Engineer: The target is the protein transport protein SEC23 from Sclerodermatineae, possibly a single domain: MPLLGTKSSPELFQGDCSQVRTFLDHYDQLCTFHNVTSDQEMVTSILQYCNTRVREIIEGMPHFHTPDWVRLKASLLCYFDADIFDERFFERDLKSLVL

The starting design is a 67-residue minibinder: SDPIEIIKELLEIYKNLGSEKEIIIQAFLDIAEPFRKKGQLEEYLKRFPVQMKRVVKFVEKVKKLNN

Predicted structure:
Amino acid sequence: MPLLGTKSSPELFQGDCSQVRTFLDHYDQLCTFHNVTSDQEMVTSILQYCNTRVREIIEGMPHFHTPDWVRLKASLLCYFDADIFDERFFERDLKSLVL
Amino acid sequence: SDPIEIIKELLEIYKNLGSEKEIIIQAFLDIAEPFRKKGQLEEYLKRFPVQMKRVVKFVEKVKKLNN
């Protein structure tokens, strides 16, 4: 995983709601590229790209200590105002509810 | 209506669909619960006013389809 401030590194995440999806997408891509696939490594390694406030928030989340990257990522989206429950969230799901 | 109960109804809908979107809904409940216990739920939900309206609208539509 790249060191913060290097060419391939994500920008430091400071909790800006406009940047949380871009940050998480970039981090996911880096984990895939570097074959970092364990939940323990993924939840730990993201902290190096976060400021102190965001680190404390992440470390207080349940899925950090019982590591589950998919659920921790969902918690980050919900906490940092990533516009969850937009119209695309519900798109086509009414059609999937068979009468 | 209690907003938390509406979100729990949404969770059940997406669990019944077998959709991975249940993960996001559960995460929202997990994040909201500490705010609720501190009496700060209304302040937290003010961050999502349009989103909460969409949730209510969707849950009510699903209830109509099941009648």

Where does it sit?

Analyst: Against target helices and a loop running from Asp81 to Glu87. Target Phe85, Phe89, Phe90, Leu94 and Leu97 offer a hydrophobic surface, with charged Asp93 among them. Every structure and outcome here is a computed prediction, with no laboratory measurement behind it.

Engineer: Does L10A+L65M reduce the binder's hold?

Analyst: No, the predicted hold becomes much firmer, making this the running best. In binder helix 4, residue 65 moves from target Leu94 to Leu97 and Val98. In helix 1, Ala10 gives up leucine's contacts with target Phe85 and Phe90, which binder Ile24, Ile25 and Tyr14 pick up, suggesting closer settling.

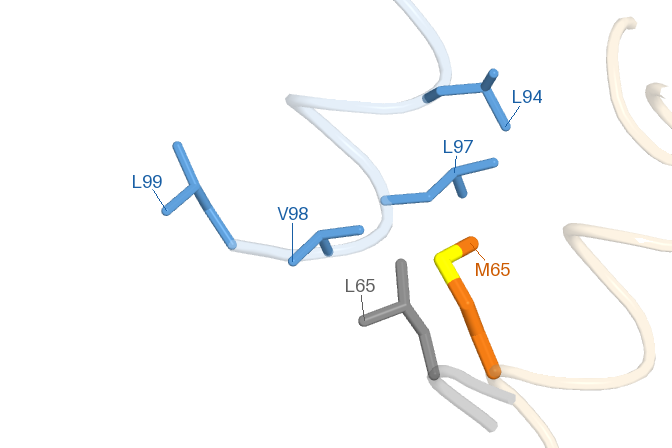
L65M near target Leu94, Leu97 and Val98, with the old side chain gray, the new orange and target residues blue. Here and below, any dashes link polar atoms that lie close in one sampled model; a bond that most other predictions lack is treated as absent in the text.

Engineer: Determine whether binding rises after I24Y+Q26E.

Analyst: No, predicted binding falls. In binder helix 2, Glu26 forms a salt bridge with target Arg71, while Tyr24 loses isoleucine's contact with target Phe85. Either mutation could be responsible.

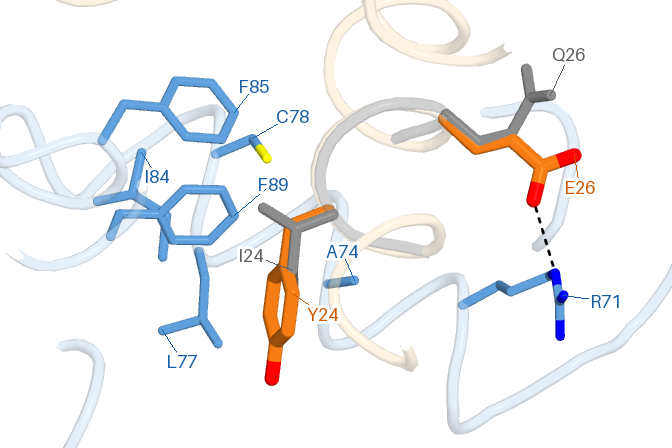
I24Y+Q26E near target Arg71, Ala74 and Phe85.

Engineer: True or false: relative to the running best, K21Y+E22I+I24M+D30E would favor binding.

Analyst: False; it is predicted to disfavor binding strongly. Binder Lys21, in helix 2, has a salt bridge to target Asp93 and a hydrogen bond to target Phe89's backbone; uncharged tyrosine keeps neither. Met24 also leaves target Ile84, Phe85 and Phe89.

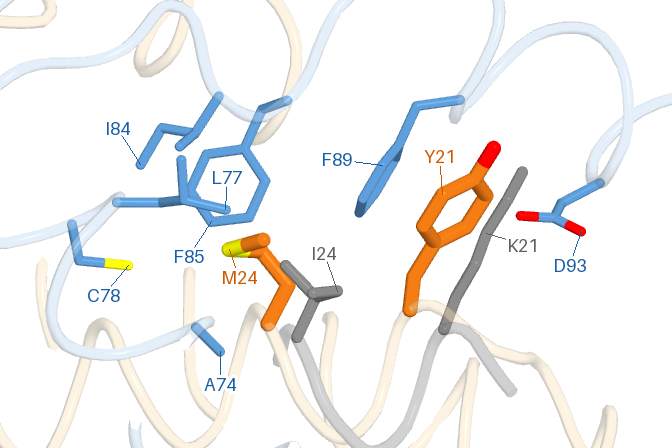
I24M and K21Y near target Phe85, Phe89 and Asp93.

Engineer: Is R47N+F58W tolerated without loss of affinity?

Analyst: No, much predicted affinity is lost. In binder helix 3, the shorter Asn47 drops arginine's hydrogen bond to target Tyr79's backbone. In helix 4, bulkier Trp58 keeps target Phe90 but loses Leu94.

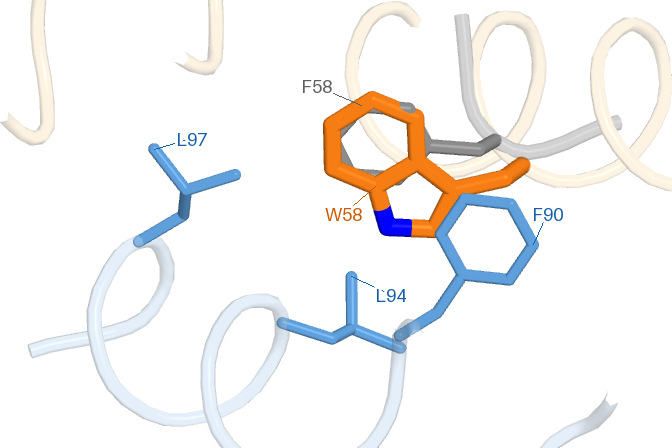
F58W near target Phe90 and Leu94.

Engineer: Does A27P+F58M loosen the hold?

Analyst: Yes, the predicted hold drops sharply, with no reliable placement. Binder Ala27 nestles against target Ala74 and Ser75, and proline may distort helix 2 there. Met58 also removes an aromatic ring from beside target Phe90.

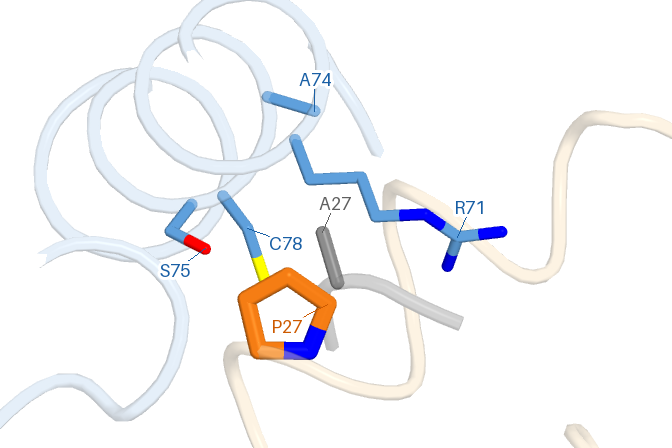
A27P near target Ala74 and Ser75.

Engineer: Determine whether binding rises after I25V+A27S+F48Q+K61I.

Analyst: No, predicted binding falls steeply, and the binder's position becomes uncertain. The mutations disturb Ile25's packing against target Phe85 and Phe89, and loop residue Phe48's against target Tyr79, but none can be singled out.

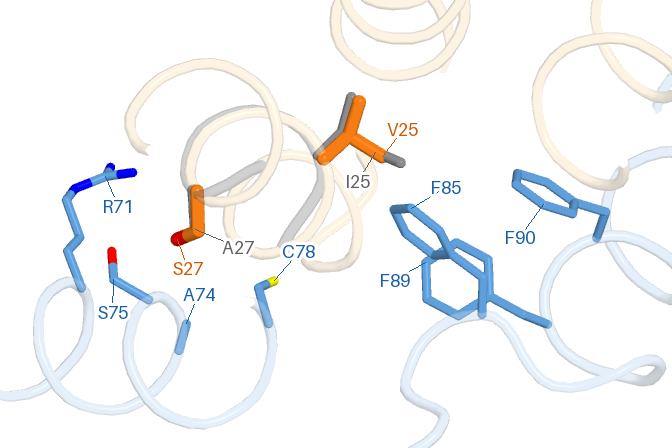
A27S and I25V near target Ala74, Ser75, Phe85 and Phe89.

Engineer: True or false: I13V+K21H+I31D+F48K would favor binding.

Analyst: False; the prediction is far poorer. Binder His21 hydrogen-bonds to target Asp93 but lacks the salt bridge. Asp31, in helix 2, abandons isoleucine's packing on target Cys78 and Tyr79, and Lys48's new backbone hydrogen bonds to that pair apparently cannot compensate.

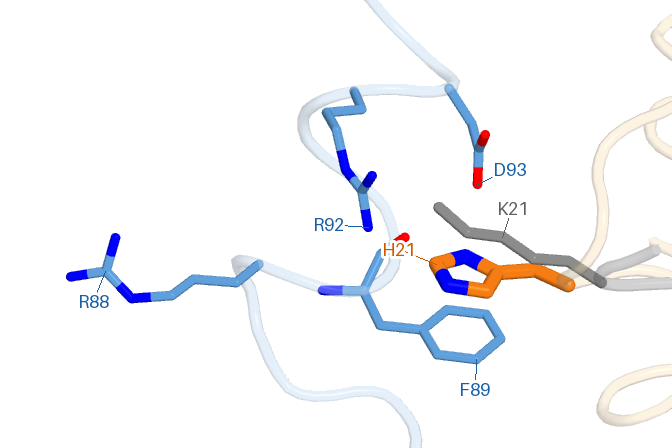
K21H near target Phe89 and Asp93.

Engineer: Is F28Y+D30A+Q51W+F58Y tolerated?

Analyst: No, predicted affinity falls heavily, leaving no dependable arrangement. Larger side chains at binder positions 28, 51 and 58 may crowd target Phe85 and Phe90, while Ala30 cannot keep aspartate's hydrogen bond to target His63.

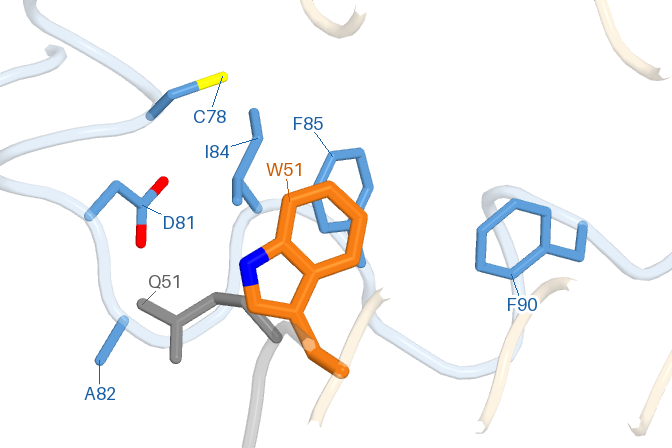
Q51W, laid onto the earlier design's pose, near target Ala82 and Phe85.

Engineer: Does I24Y+D30E+P34Q+Y44F reduce the hold?

Analyst: No, the predicted hold becomes firmer, and this is now the running best. The longer Glu30 keeps the hydrogen bond to target His63 and adds packing. Replacing Pro34 may steady binder helix 2, while Phe44 makes no lasting target contact. Tyr24 again loses target Phe85, so its companions may explain the difference from step 2.

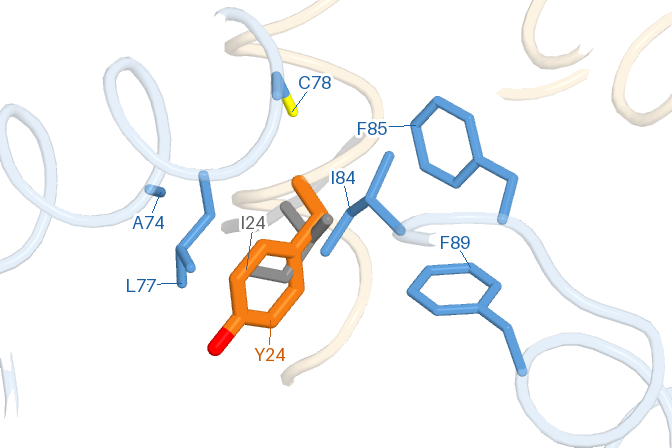
I24Y near target Ala74, Ile84 and Phe89.

Engineer: Determine whether binding rises after A27N+R47Q+R54L+V62F.

Analyst: No, predicted binding plunges, and no convincing complex emerges. Leu54 removes a positive charge from binder helix 4 beside target Asp86 and Glu87, while Asn27 and Phe62 add bulk at existing contacts. Any could contribute.

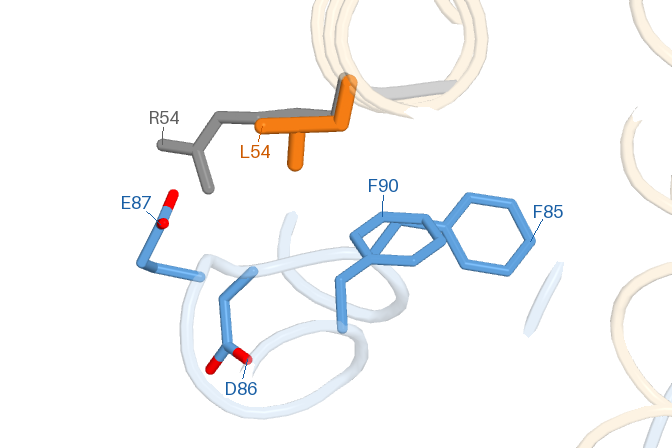
R54L, laid onto the earlier design's pose, near target Phe85, Asp86 and Glu87.

Engineer: True or false: L17S+F28L+F35Y+V50I would favor binding.

Analyst: False; it is predicted to disfavor binding. Binder Leu17, in helix 1, rests against target Asp93 and Leu97, whereas small, polar serine only grazes Leu97. Binder Val62 loses that leucine too, so exposing it may be the cost.

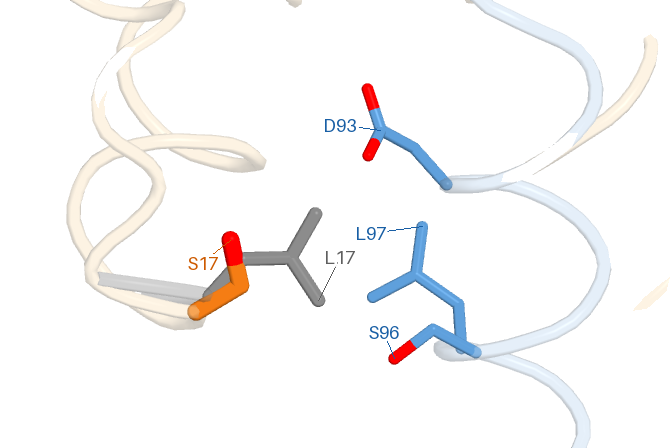
L17S near target Asp93 and Leu97.

Engineer: Is I25A+Q26E tolerated?

Analyst: No, predicted affinity is lost. Binder Ala25 no longer reaches target Phe85 and Phe89. Glu26 again pairs with target Arg71, and again the salt bridge comes with no overall gain.

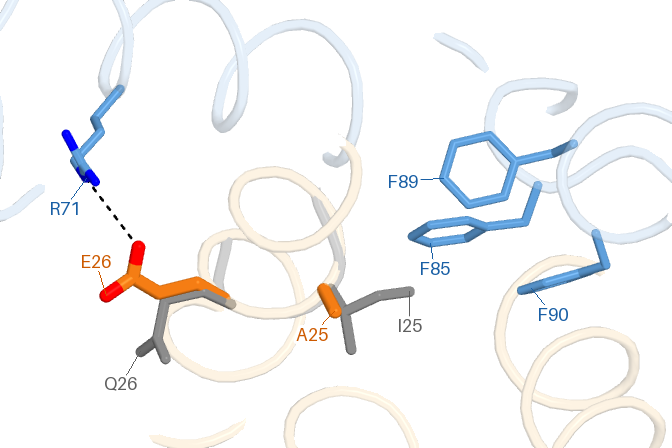
I25A+Q26E near target Arg71, Phe85 and Phe89.

Engineer: Does A27E+E30A+Q51H+K61I weaken the hold?

Analyst: Yes, the predicted hold is reduced. Binder Ala30 loses target His63, but Glu27 reaches it and forms a salt bridge with target Arg71, and His51 adds backbone hydrogen bonds. These contacts don't explain the decline.

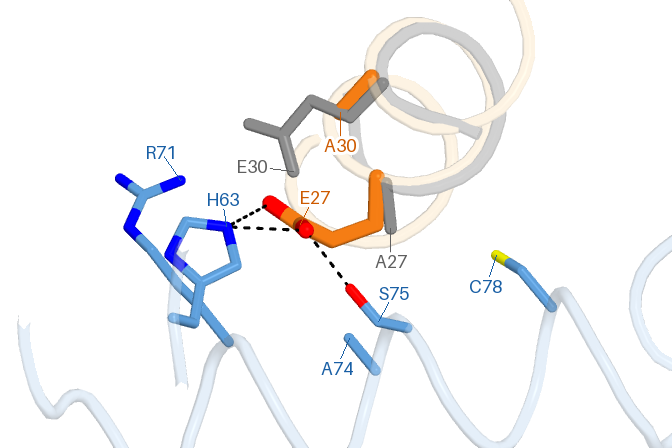
A27E+E30A near target His63, Arg71 and Ser75.

Engineer: Determine whether binding rises after K21D+F28L+R47A+K61L.

Analyst: No, predicted binding falls. Binder Asp21 pairs with target Arg92 but sits close to target Asp93, which probably repels it. Ala47 also loses arginine's contacts with target Tyr79.

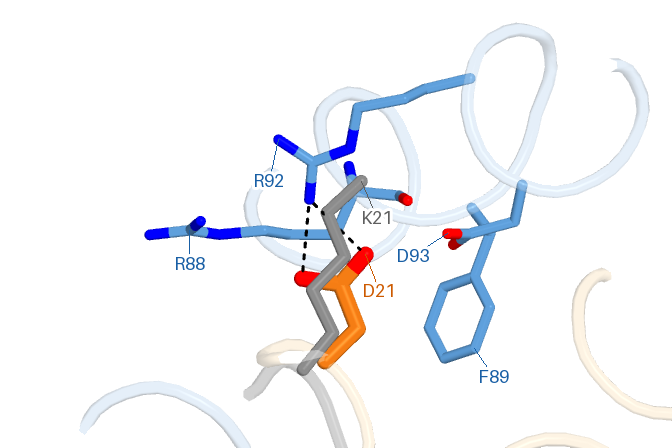
K21D near target Arg92 and Asp93.

Engineer: True or false: Y14H+A27F+F35G+F48L would favor binding.

Analyst: False; the prediction is much worse, with no trustworthy binding position. His14 replaces a helix 1 tyrosine touching target Phe89, Phe90 and Asp93. Phe27 may overfill alanine's space, and Gly35 may loosen binder helix 2.

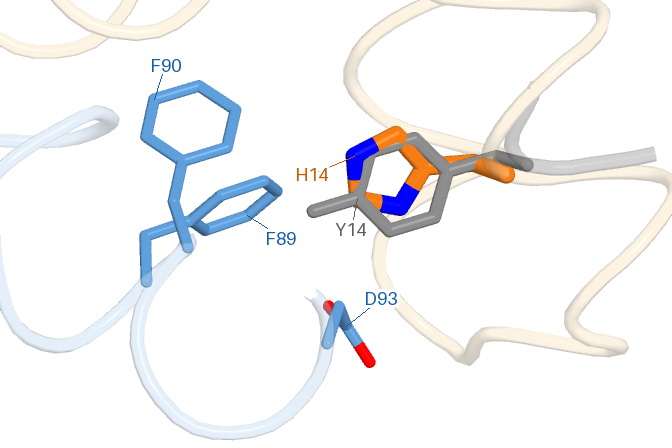
Y14H, laid onto the earlier design's pose, near target Phe89, Phe90 and Asp93.

Engineer: Is L17Y+K21R+I23S+V62I tolerated?

Analyst: No, predicted affinity declines. Binder Arg21 keeps the salt bridge to target Asp93 but loses the hydrogen bond to target Phe89's backbone, suggesting that geometry matters alongside charge. Ser23 pulls back from target Ala74, and Ile62 shifts from target Leu97 to Leu94.

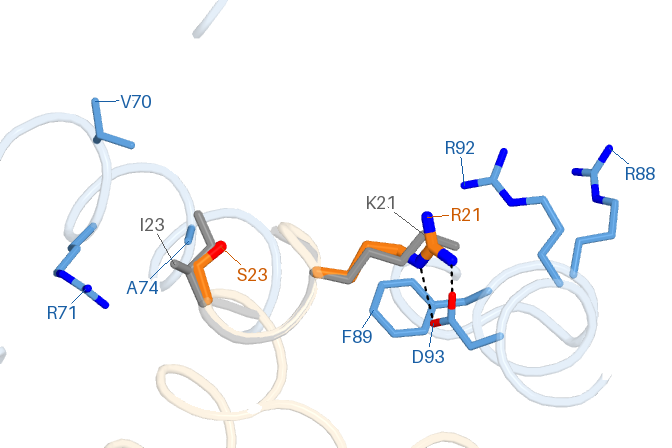
K21R and I23S near target Ala74, Phe89 and Asp93.

Engineer: Does Y14L+R47K+M65L+N66L reduce the hold?

Analyst: No, the predicted hold becomes firmer, giving a new running best. Binder Leu14 loses tyrosine's aromatic contacts and its hydrogen bond to target Asp93, but binder Ser19 now bonds to Asp93 and Ile25 reaches target Phe90. Lys47 stays on target Tyr79, though near positive Arg53. Leu65 keeps target Val98, and Leu66 brushes Leu97. These trades don't clearly explain the gain.

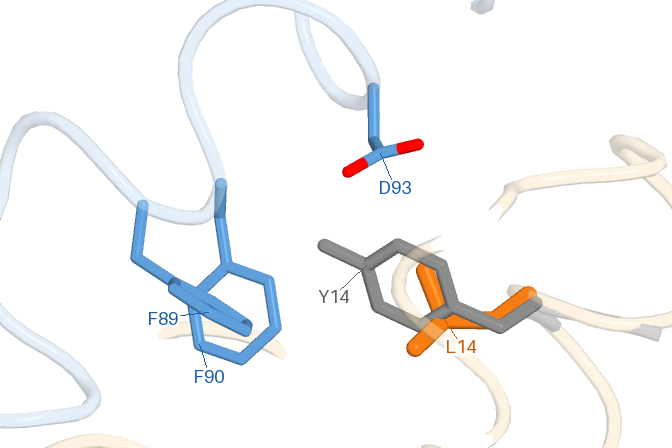
Y14L near target Phe89, Phe90 and Asp93.

Engineer: Determine whether binding rises after L17Q+Y24L+Q26S+Q51L.

Analyst: No, predicted binding falls sharply, although binder Leu24 touches more of the target. Leu51 cannot make glutamine's hydrogen bond to target Cys78's backbone, and Gln17 puts a polar group against target Leu97. Both are plausible costs.

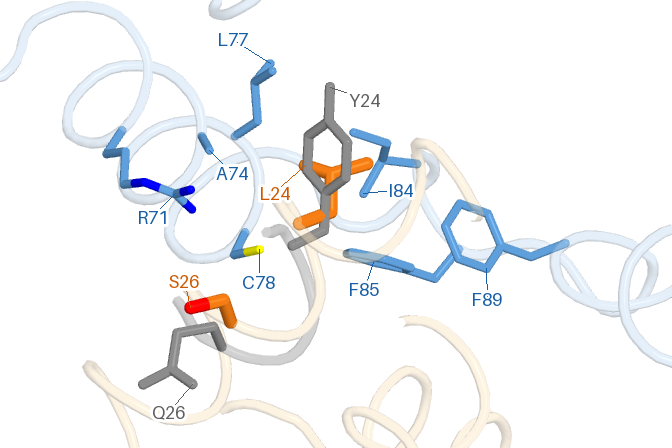
Y24L and Q26S near target Arg71, Ala74 and Phe85.

Engineer: True or false: K21A+F48Q would favor binding.

Analyst: False; it is predicted to disfavor binding greatly. Binder Ala21 still touches target Phe89 but loses both of lysine's polar interactions. Gln48 only skims target Tyr79, where phenylalanine packs against it.

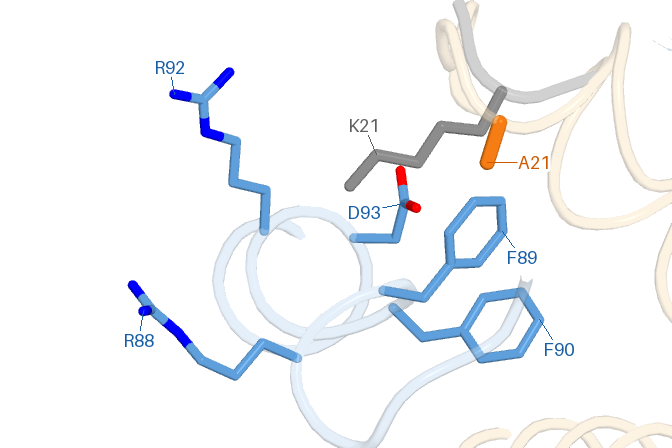
K21A near target Phe89 and Asp93.

Engineer: Which design is best overall?

Analyst: The one from step 17, with a confidently modelled interface and far better predicted binding than the start. It carries L10A+Y14L+I24Y+D30E+P34Q+Y44F+R47K+N66L, with position 65 back to leucine.

Its sequence is: SDPIEIIKEALEILKNLGSEKEIYIQAFLEIAEQFRKKGQLEEFLKKFPVQMKRVVKFVEKVKKLLN

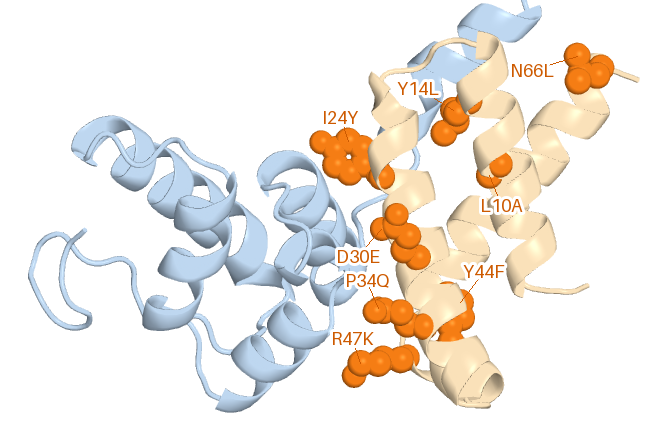
The final complex, with the target pale blue, the binder pale orange and side chains that differ from the start as orange spheres.

Engineer: What does this target want from a binder?

Analyst: Every step combines mutations, so individual preferences are inferences. The predictions favor hydrophobic cover: binder Tyr24, Ile25, Phe28 and Phe58 over target Ile84, Phe85, Phe89 and Phe90; binder Ile31 and Phe48 on target Tyr79; and binder Leu17 and Val62 on target Leu97.

They also favor precisely placed polar groups: binder Lys21 linking target Asp93 and Phe89's backbone, Glu30 at target His63, Gln51 at target Cys78's backbone, and Arg54 near target Glu87. Binder position 27 does best as a small alanine.

Avoid replacing binder Lys21, Ala27, Phe48 or Phe58, since every variant doing so fares worse. Avoid negative charge beside target Asp93, and don't count on a salt bridge to target Arg71 to make up for lost packing.